Tuning a minibinder against a YkgJ family protein

The target was a YkgJ family cysteine cluster protein from Verrucomicrobiota. Its binding site was a mostly helical surface, mixing hydrophobic and charged side chains, with loops alongside.

Target sequence: MVVECANPNGNYSNCKEFGPAGVGGKEIVGSGGLSDSMSGDGSRAEDLCLACGLCCNGVIFADVRLQPGDDAARLRALGLRVFASRAATGAPGFKQPCAALAGCSCRVYAERPGYCREFECLLLQRVKAGRLERRAALAIIGVARERVERVRRLLRELGDGDETLALSARFRRTAARLEKVGLDEVKADLFGELTLAVHDLNLAVKEAFYP

Starting minibinder, 72 residues: MDYDFLDPDYYLFRFMIRRFVRAQRGEEEPVDLDAFRRYKRRYREYFAENGEPSEYVQAFLDAEDDDLFLFL

In silico complex, binder last:
């Protein structure tokens, strides 16, 4: 029996150790997803999230807003970086990268906020609808993740080491710093590479993940 | 709840165009023109194979150096 690990009821696992429990012996295995009960394909579309993590790691979202019924105090006690809204009409939220993310696994899966339980990116929707094969979806995820890593490397080369911030916040802080101190030839070349790496990432993400 | 977007074209404007024009006006130190032109060339090469630039970026790529102040 394979434990189901995808949204809304799956577990996420470390992306380097992906796979449902009970898949053949030496395979890399994440926290277990279950296949269906007695028949059919043992892989579920939601298991893609075990290899992805992009909606939790500060790439697709900078923060997530709480919905009615979410318990902010409980979520804070579980370690999420909950903040109050600055606007009188705004909802509280929590910062990304999500503090509960471990690899591609959610440490608080059973108590996820409402948005996390209901959210499905376009990639997942297309796989569930049969309009995109699972293997193609995994390849798209792989490309997007590689492009995220390239952006992260370039940010570090430009002097931004704060990986507790969403990717967009890291970029904006780096840009603001370089505007203030100026660009020599080396930094100008690296910043140019960074902006093109962001264009490349946007191509991988907007078409496949954004509605 | 909105997807997070990062628009590098805004920063192309701020760092390359704005900086270049201010340097030409004597408001900042001179800009390395070769670095600036390398950016334009790399952007052209990228968008030749990878989608279309926005109308704004295309106009920037097509503009002469002396006309860049029009983007401020």
């Amino acid at each position: 029996m394979v434990v189901e690990c995808a949204n809304p009821n799956g577990n996420y696992s470390n992306c380097k150790e992906f796979g449902p429990a009970g898949v053949g012996g030496k395979e890399i295995v994440g926290s277990g997803g279950l296949s269906d009960s007695m028949s059919g394909d043992g892989s579920r579309a939601e298991d893609l999230c075990l290899a992805c993590g992009l909606c939790c790691n500060g790439v697709i979202f900078a923060d997530v807003r709480l919905q009615p019924g979410d318990d902010a105090a409980r979520l804070r006690a579980l370690g999420l970086r909950v903040f109050a809204s600055r606007a009188a009409t705004g909802a509280p939220g929590f910062k990304q990268p999500c503090a509960a993310l471990a690899g591609c696994s959610c440490r608080v899966y059973a108590e996820r906020p409402g948005y996390c339980r209901e959210f499905e990116c376009l990639l997942l929707q297309r796989v569930k609808a049969g309009r995109l094969e699972r293997r193609a979806a995994l390849a798209i995820i792989g490309v997007a993740r590689e492009r995220v890593e390239r952006v992260r490397r370039l940010l570090r080369e430009l002097g931004d080491g704060d990986e507790t911030l969403a990717l967009s916040a890291r970029f904006r802080r780096t840009a603001a710093r370089l505007e203030k101190v100026g660009l020599d030839e080396v930094k100008a070349d690296l910043f140019g590479e960074l902006t093109l790496a962001v264009h490349d990432l946007n191509l991988a993400v907007k078409e496949a993940f954004y509605p | 709840m909105d997807y997070d977007f990062l628009d590098p074209d805004y920063y192309l404007f701020r760092f390359m165009i704005r900086r270049f024009v201010r340097a030409q006006r004597g408001e900042e130190e001179p800009v390395d023109l070769d670095a600036f032109r390398r950016y334009k060339r790399r952007y052209r090469e990228y968008f030749a194979e990878n989608g279309e630039p926005s109308e704004y970026v295309q106009a920037f790529l097509d503009a002469e150096d002396d006309d860049l102040f029009l983007f401020l």

All structures and effects on binding were computed, not measured, and reflect how a structure prediction model judged the interface. Every mutation was made in the binder, and each mutant was compared with the parent sequence, meaning the best design up to that point.

Relative to the parent sequence, Y43I made a poorer predicted binder. Tyr43, in the binder's third helix, had hydrogen-bonded to target Thr195 and rested against Leu196 and His199. Isoleucine lacks both ring and hydroxyl, which may explain the loss, but the mutant could not be placed reliably.

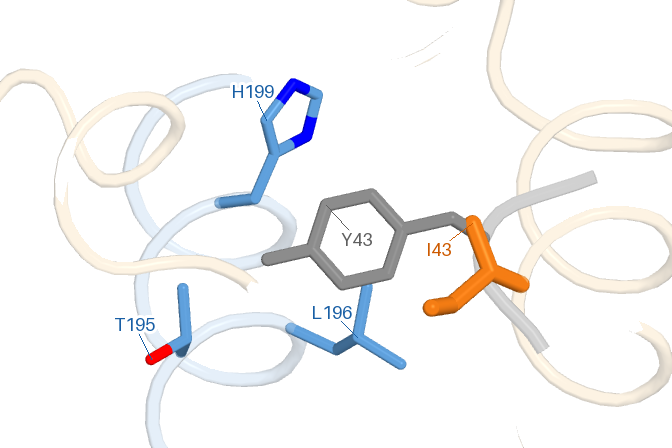
Y43I beside target Thr195, Leu196 and His199, with the old side chain gray, the new one orange and target residues blue. Dashes in these pictures mark polar contacts in a single prediction; the discussion ignores those that don't recur across predictions.

As far as predicted binding went, M1S was neutral. The binder's first residue had touched target Phe61, Val64, Arg65 and Tyr115. Serine kept Phe61 and Tyr115 and hydrogen-bonded to the Arg65 backbone, perhaps offsetting the lost packing. Met1 stayed.

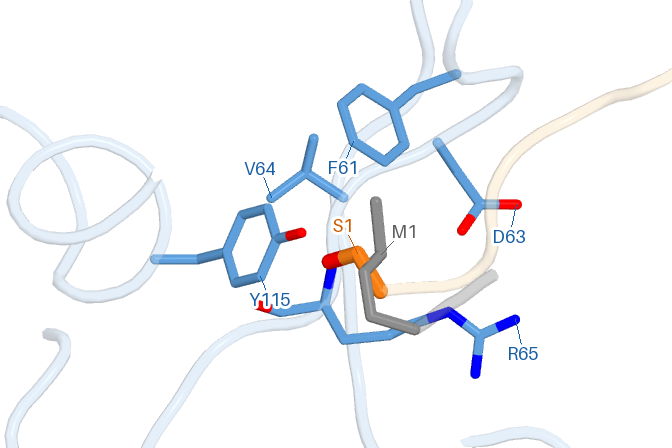
M1S with target Phe61, Val64, Arg65 and Tyr115.

When D2W, P8H and R18N were introduced together, predicted binding was greatly weakened. Binder Asp2 had only grazed the target, but Pro8 had nestled against target Thr195, Val198 and His199, and binder Arg18 had formed a salt bridge with target Glu179. Crowding by histidine or loss of the charge pair could have hurt, though no dependable pose emerged and the mutations were not separated.

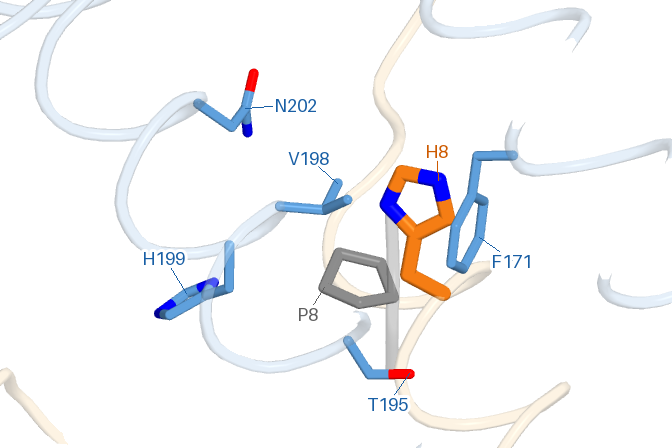
P8H with target Thr195, Val198 and His199.

In a word, the prediction for R42L was neutral. Arg42, in the binder's third helix, had paired with target Glu193 and leaned on Leu196, whereas leucine only brushed Leu196. That salt bridge therefore seemed dispensable, but with nothing gained, arginine remained.

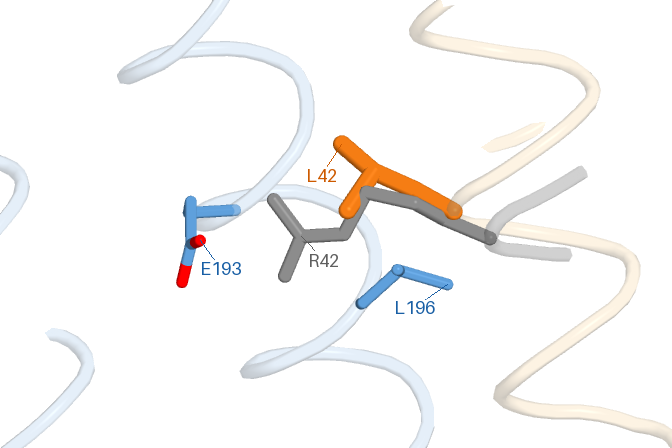
R42L with target Glu193 and Leu196.

The modelled grip of the F15L mutant tightened. In the loop after the binder's first helix, Phe15 had contacted target Ala175, Glu179, Leu183 and Phe191. Leucine kept Glu179 and Phe191 and reached Leu178, while binder Leu6 picked up target Arg172. A smaller, branched side chain may have fitted this largely hydrophobic patch more comfortably. F15L joined the parent sequence.

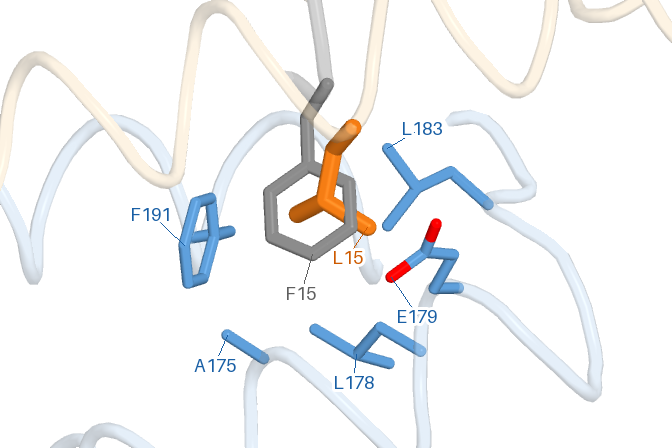
F15L with target Ala175, Leu178, Glu179, Leu183 and Phe191.

Compared with the parent sequence, L6Q, D9E and Y43H gave a poorer predicted binder. Binder Leu6, in the N-terminal loop, had lain against target Ser168, Phe171, Arg172 and Val198, its backbone hydrogen-bonded to Asn202. Glutamine scarcely reached Asn202, and the binder shifted. Binder Glu9 still bonded to target His199, while binder His43 lost that partner. Putting a polar group in leucine's place was a plausible cause, though not isolated here.

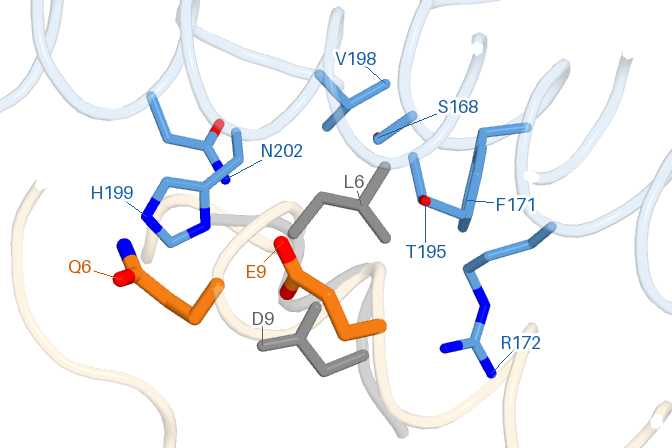
L6Q and D9E with target Ser168, Phe171, Val198, His199 and Asn202.

For binding the target, Y39N was predicted to be beneficial. Tyr39, in the binder's third helix, had covered target Gly192 and hydrogen-bonded to Thr195. Asparagine instead bonded to the backbone of target Ala188, and binder Arg42 gained a salt bridge with target Asp189. A short polar side chain may have let the helices meet more easily. Y39N was carried forward.

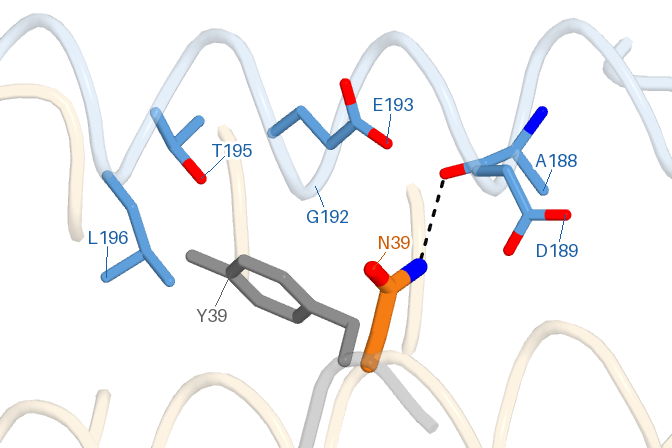
Y39N with target Ala188, Asp189, Gly192 and Thr195.

With L6M, Y11F and R19E introduced, computed binding was weakened. Binder Met6 kept leucine's contacts and added target Leu167, and binder Phe11 retained target Phe171, Arg172 and Ala175. Binder Glu19, however, lost arginine's contact with target Leu183. Reversing a charge near an acidic stretch of the target may have been costly, but the other mutations could have contributed.

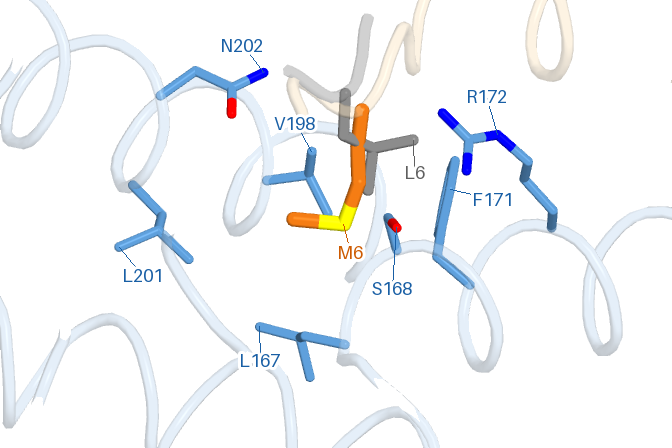
L6M with target Leu167, Ser168, Phe171, Val198 and Asn202.

Summed up briefly, L15W was predicted to be far worse. Binder Leu15 had been touching target Ala175, Leu178, Glu179, Leu183 and Phe191, and tryptophan lost the first two. The salt bridges from binder Arg14 to target Glu179 and binder Arg42 to target Asp189 also disappeared. Together with F15L, this suggested a patch better sized for leucine than for aromatic rings.

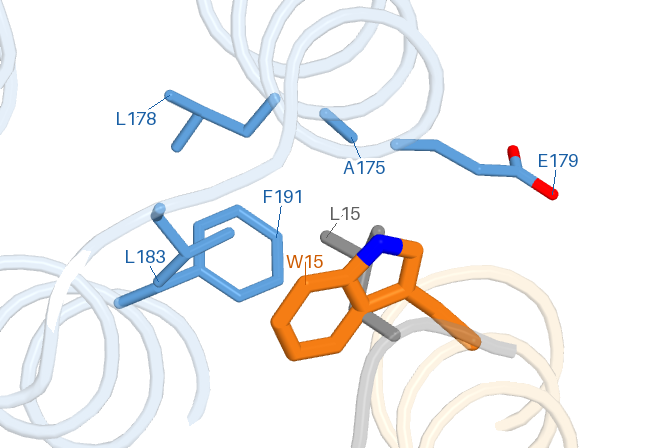
L15W with target Ala175, Leu178, Glu179, Leu183 and Phe191.

The predicted hold of the R14K mutant neither tightened nor loosened. Lysine reproduced the salt bridge between this binder loop position and target Glu179, as one positive side chain often can for another. Arg14 was retained.

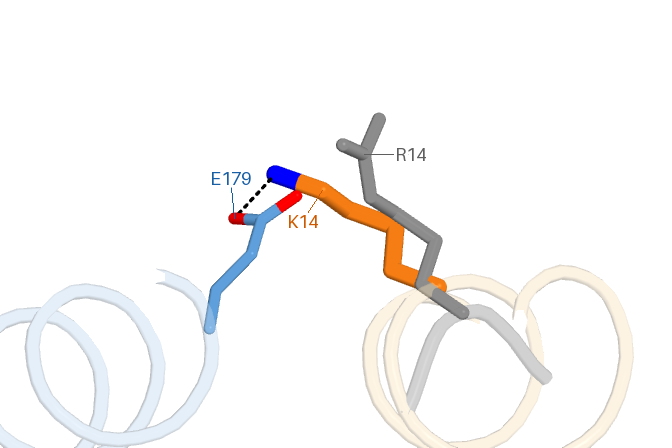
R14K with target Glu179.

Against the parent sequence, D2V, R19Y and Y46T made a much poorer predicted binder. Binder Asp2 had contributed little contact, and Arg19 had touched target Leu183. Binder Tyr46 had lain across target Leu196, His199 and Asp200, hydrogen-bonding to the last, a span probably beyond threonine. Without a trustworthy pose or separate mutants, the cause remained uncertain.

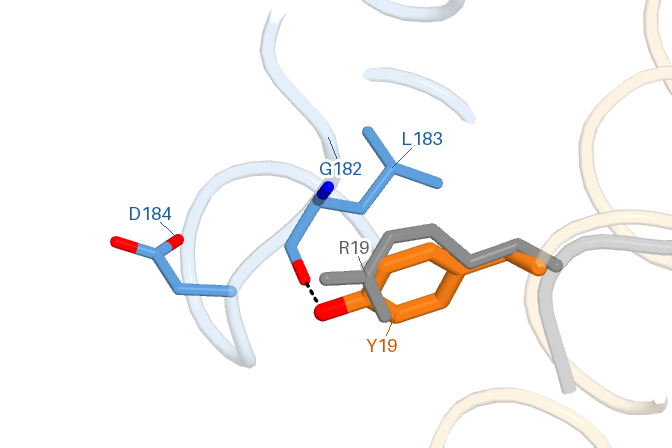
R19Y with target Gly182, Leu183 and Asp184.

In terms of computed binding, the combination of D9Q, L12M and D32H was highly beneficial. In the binder's first helix, Gln9 kept the hydrogen bond to target His199 and added packing against it, while binder Met12 settled on target Thr195, which leucine had only skimmed. In the third helix, D32H removed a negative charge from beside target Glu185. Closer packing and less repulsion probably helped, though their shares were unknown. All three entered the parent sequence.

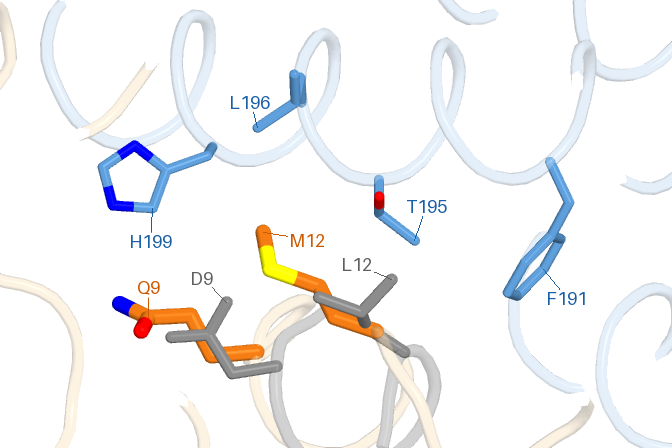
D9Q and L12M with target Phe191, Thr195, Leu196 and His199.

Once L6N, P30E and V31G were introduced, predicted binding fell sharply. Binder Asn6 held none of leucine's contacts, and the binder moved on the target. In its third helix, Gly31 all but lost valine's contact with target Glu185, while position 30 made no stable contact before or after. Lost packing was a likely cause.

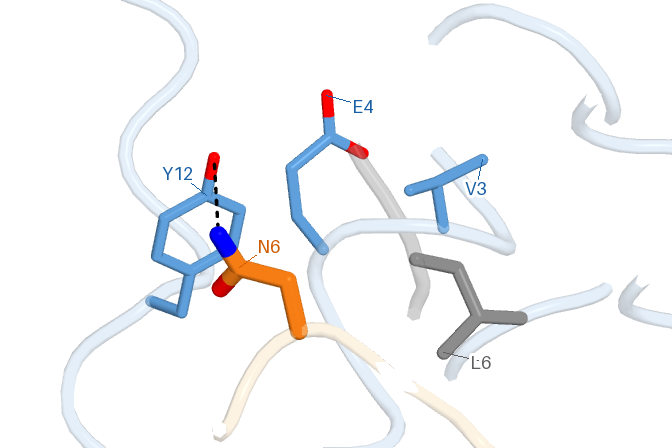
L6N with the old binder overlaid on the new pose, showing target Val3, Glu4 and Tyr12.

The short verdict on L6N alone was far worse predicted binding. Asparagine gave up leucine's packing on target Ser168, Phe171, Arg172 and Val198, keeping only a glancing touch on Asn202. The pose shifted again, and binder Tyr3 left target Ile60 and Phe61. This mutation was thus enough for a large loss, suggesting that hydrophobic Leu6 anchored the binder's N-terminal loop.

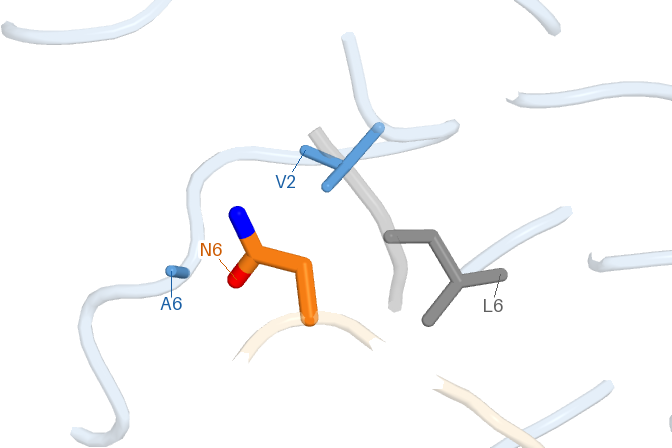
L6N with the old binder overlaid on the new pose, showing target Val2 and Ala6.

The modelled grip of the R19L mutant loosened greatly. Arg19, in the binder's second helix, had hydrogen-bonded to the backbone of target Val181 and rested on Gly182. Leucine touched target Leu183 instead, and binder Leu6, Gln9 and Tyr11 lost some packing. Arginine's long, positive side chain seemed to suit this edge of the site, consistent with the poorer mutants containing R19E and R19Y.

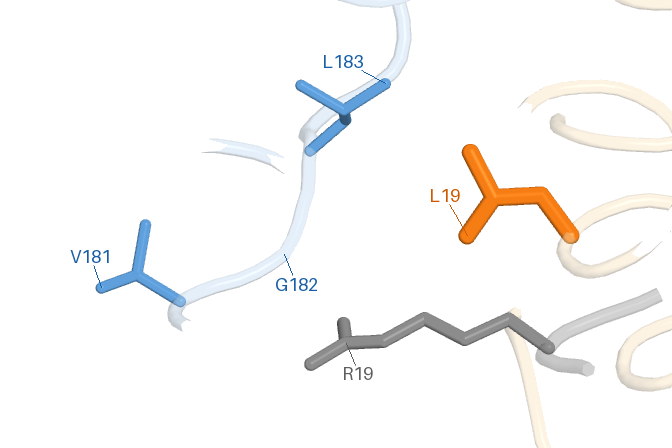
R19L with target Val181, Gly182 and Leu183.

Relative to the parent sequence, F5E made a far poorer predicted binder. This binder loop residue kept its backbone hydrogen bond to target Arg172 and even gained a salt bridge with target Lys206. Elsewhere, some packing on target His199 and Glu185 was lost, and binder Asp34 approached the similarly charged Glu185. The local contacts did not explain so large a drop.

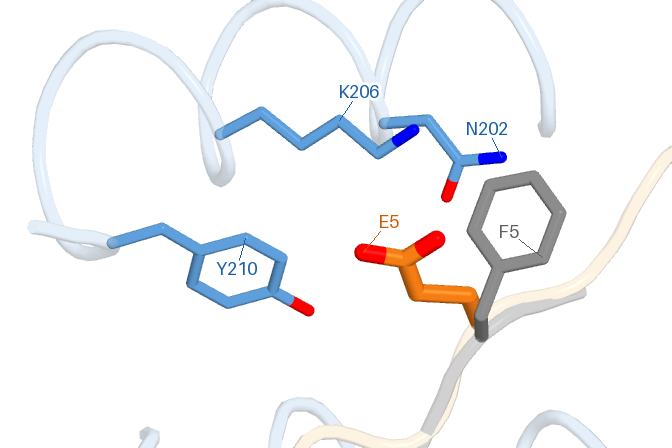
F5E with target Asn202, Lys206 and Tyr210.

The best design carried D9Q, L12M, F15L, D32H and Y39N. Its interface was confidently modelled, and it was predicted to bind far better than the start.

Final sequence: MDYDFLDPQYYMFRLMIRRFVRAQRGEEEPVHLDAFRRNKRRYREYFAENGEPSEYVQAFLDAEDDDLFLFL

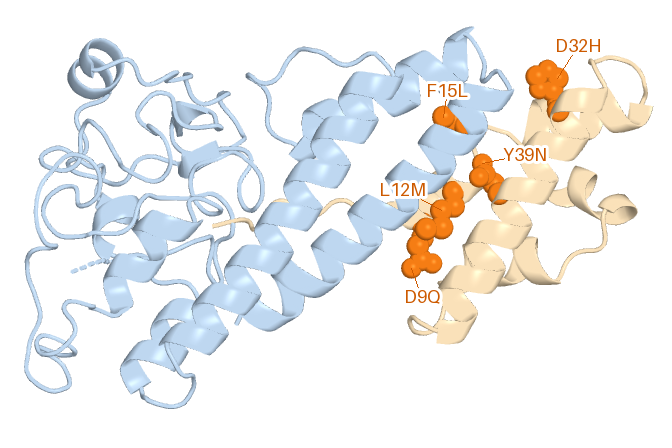
The final complex, with the target pale blue, the binder pale orange and the mutated side chains as orange spheres.

Overall, the predictions favored leucine at binder position 6, against target Phe171 and Val198, and at binder position 15, against target Leu178 and Phe191. They favored binder Arg19 and Asn39 for hydrogen bonds to the target backbone, and binder Tyr43 beside target Thr195 and Leu196. Support for binder Pro8, Gln9, Met12, Tyr46 and a nonacidic residue at 32 came only from combined mutations. The binder changes to avoid were polar residues at 6, bulky rings at 15, glutamate at 5, and replacement of Arg19 or Tyr43. Side-chain fit was a better guide to predicted binding than the gain or loss of a salt bridge.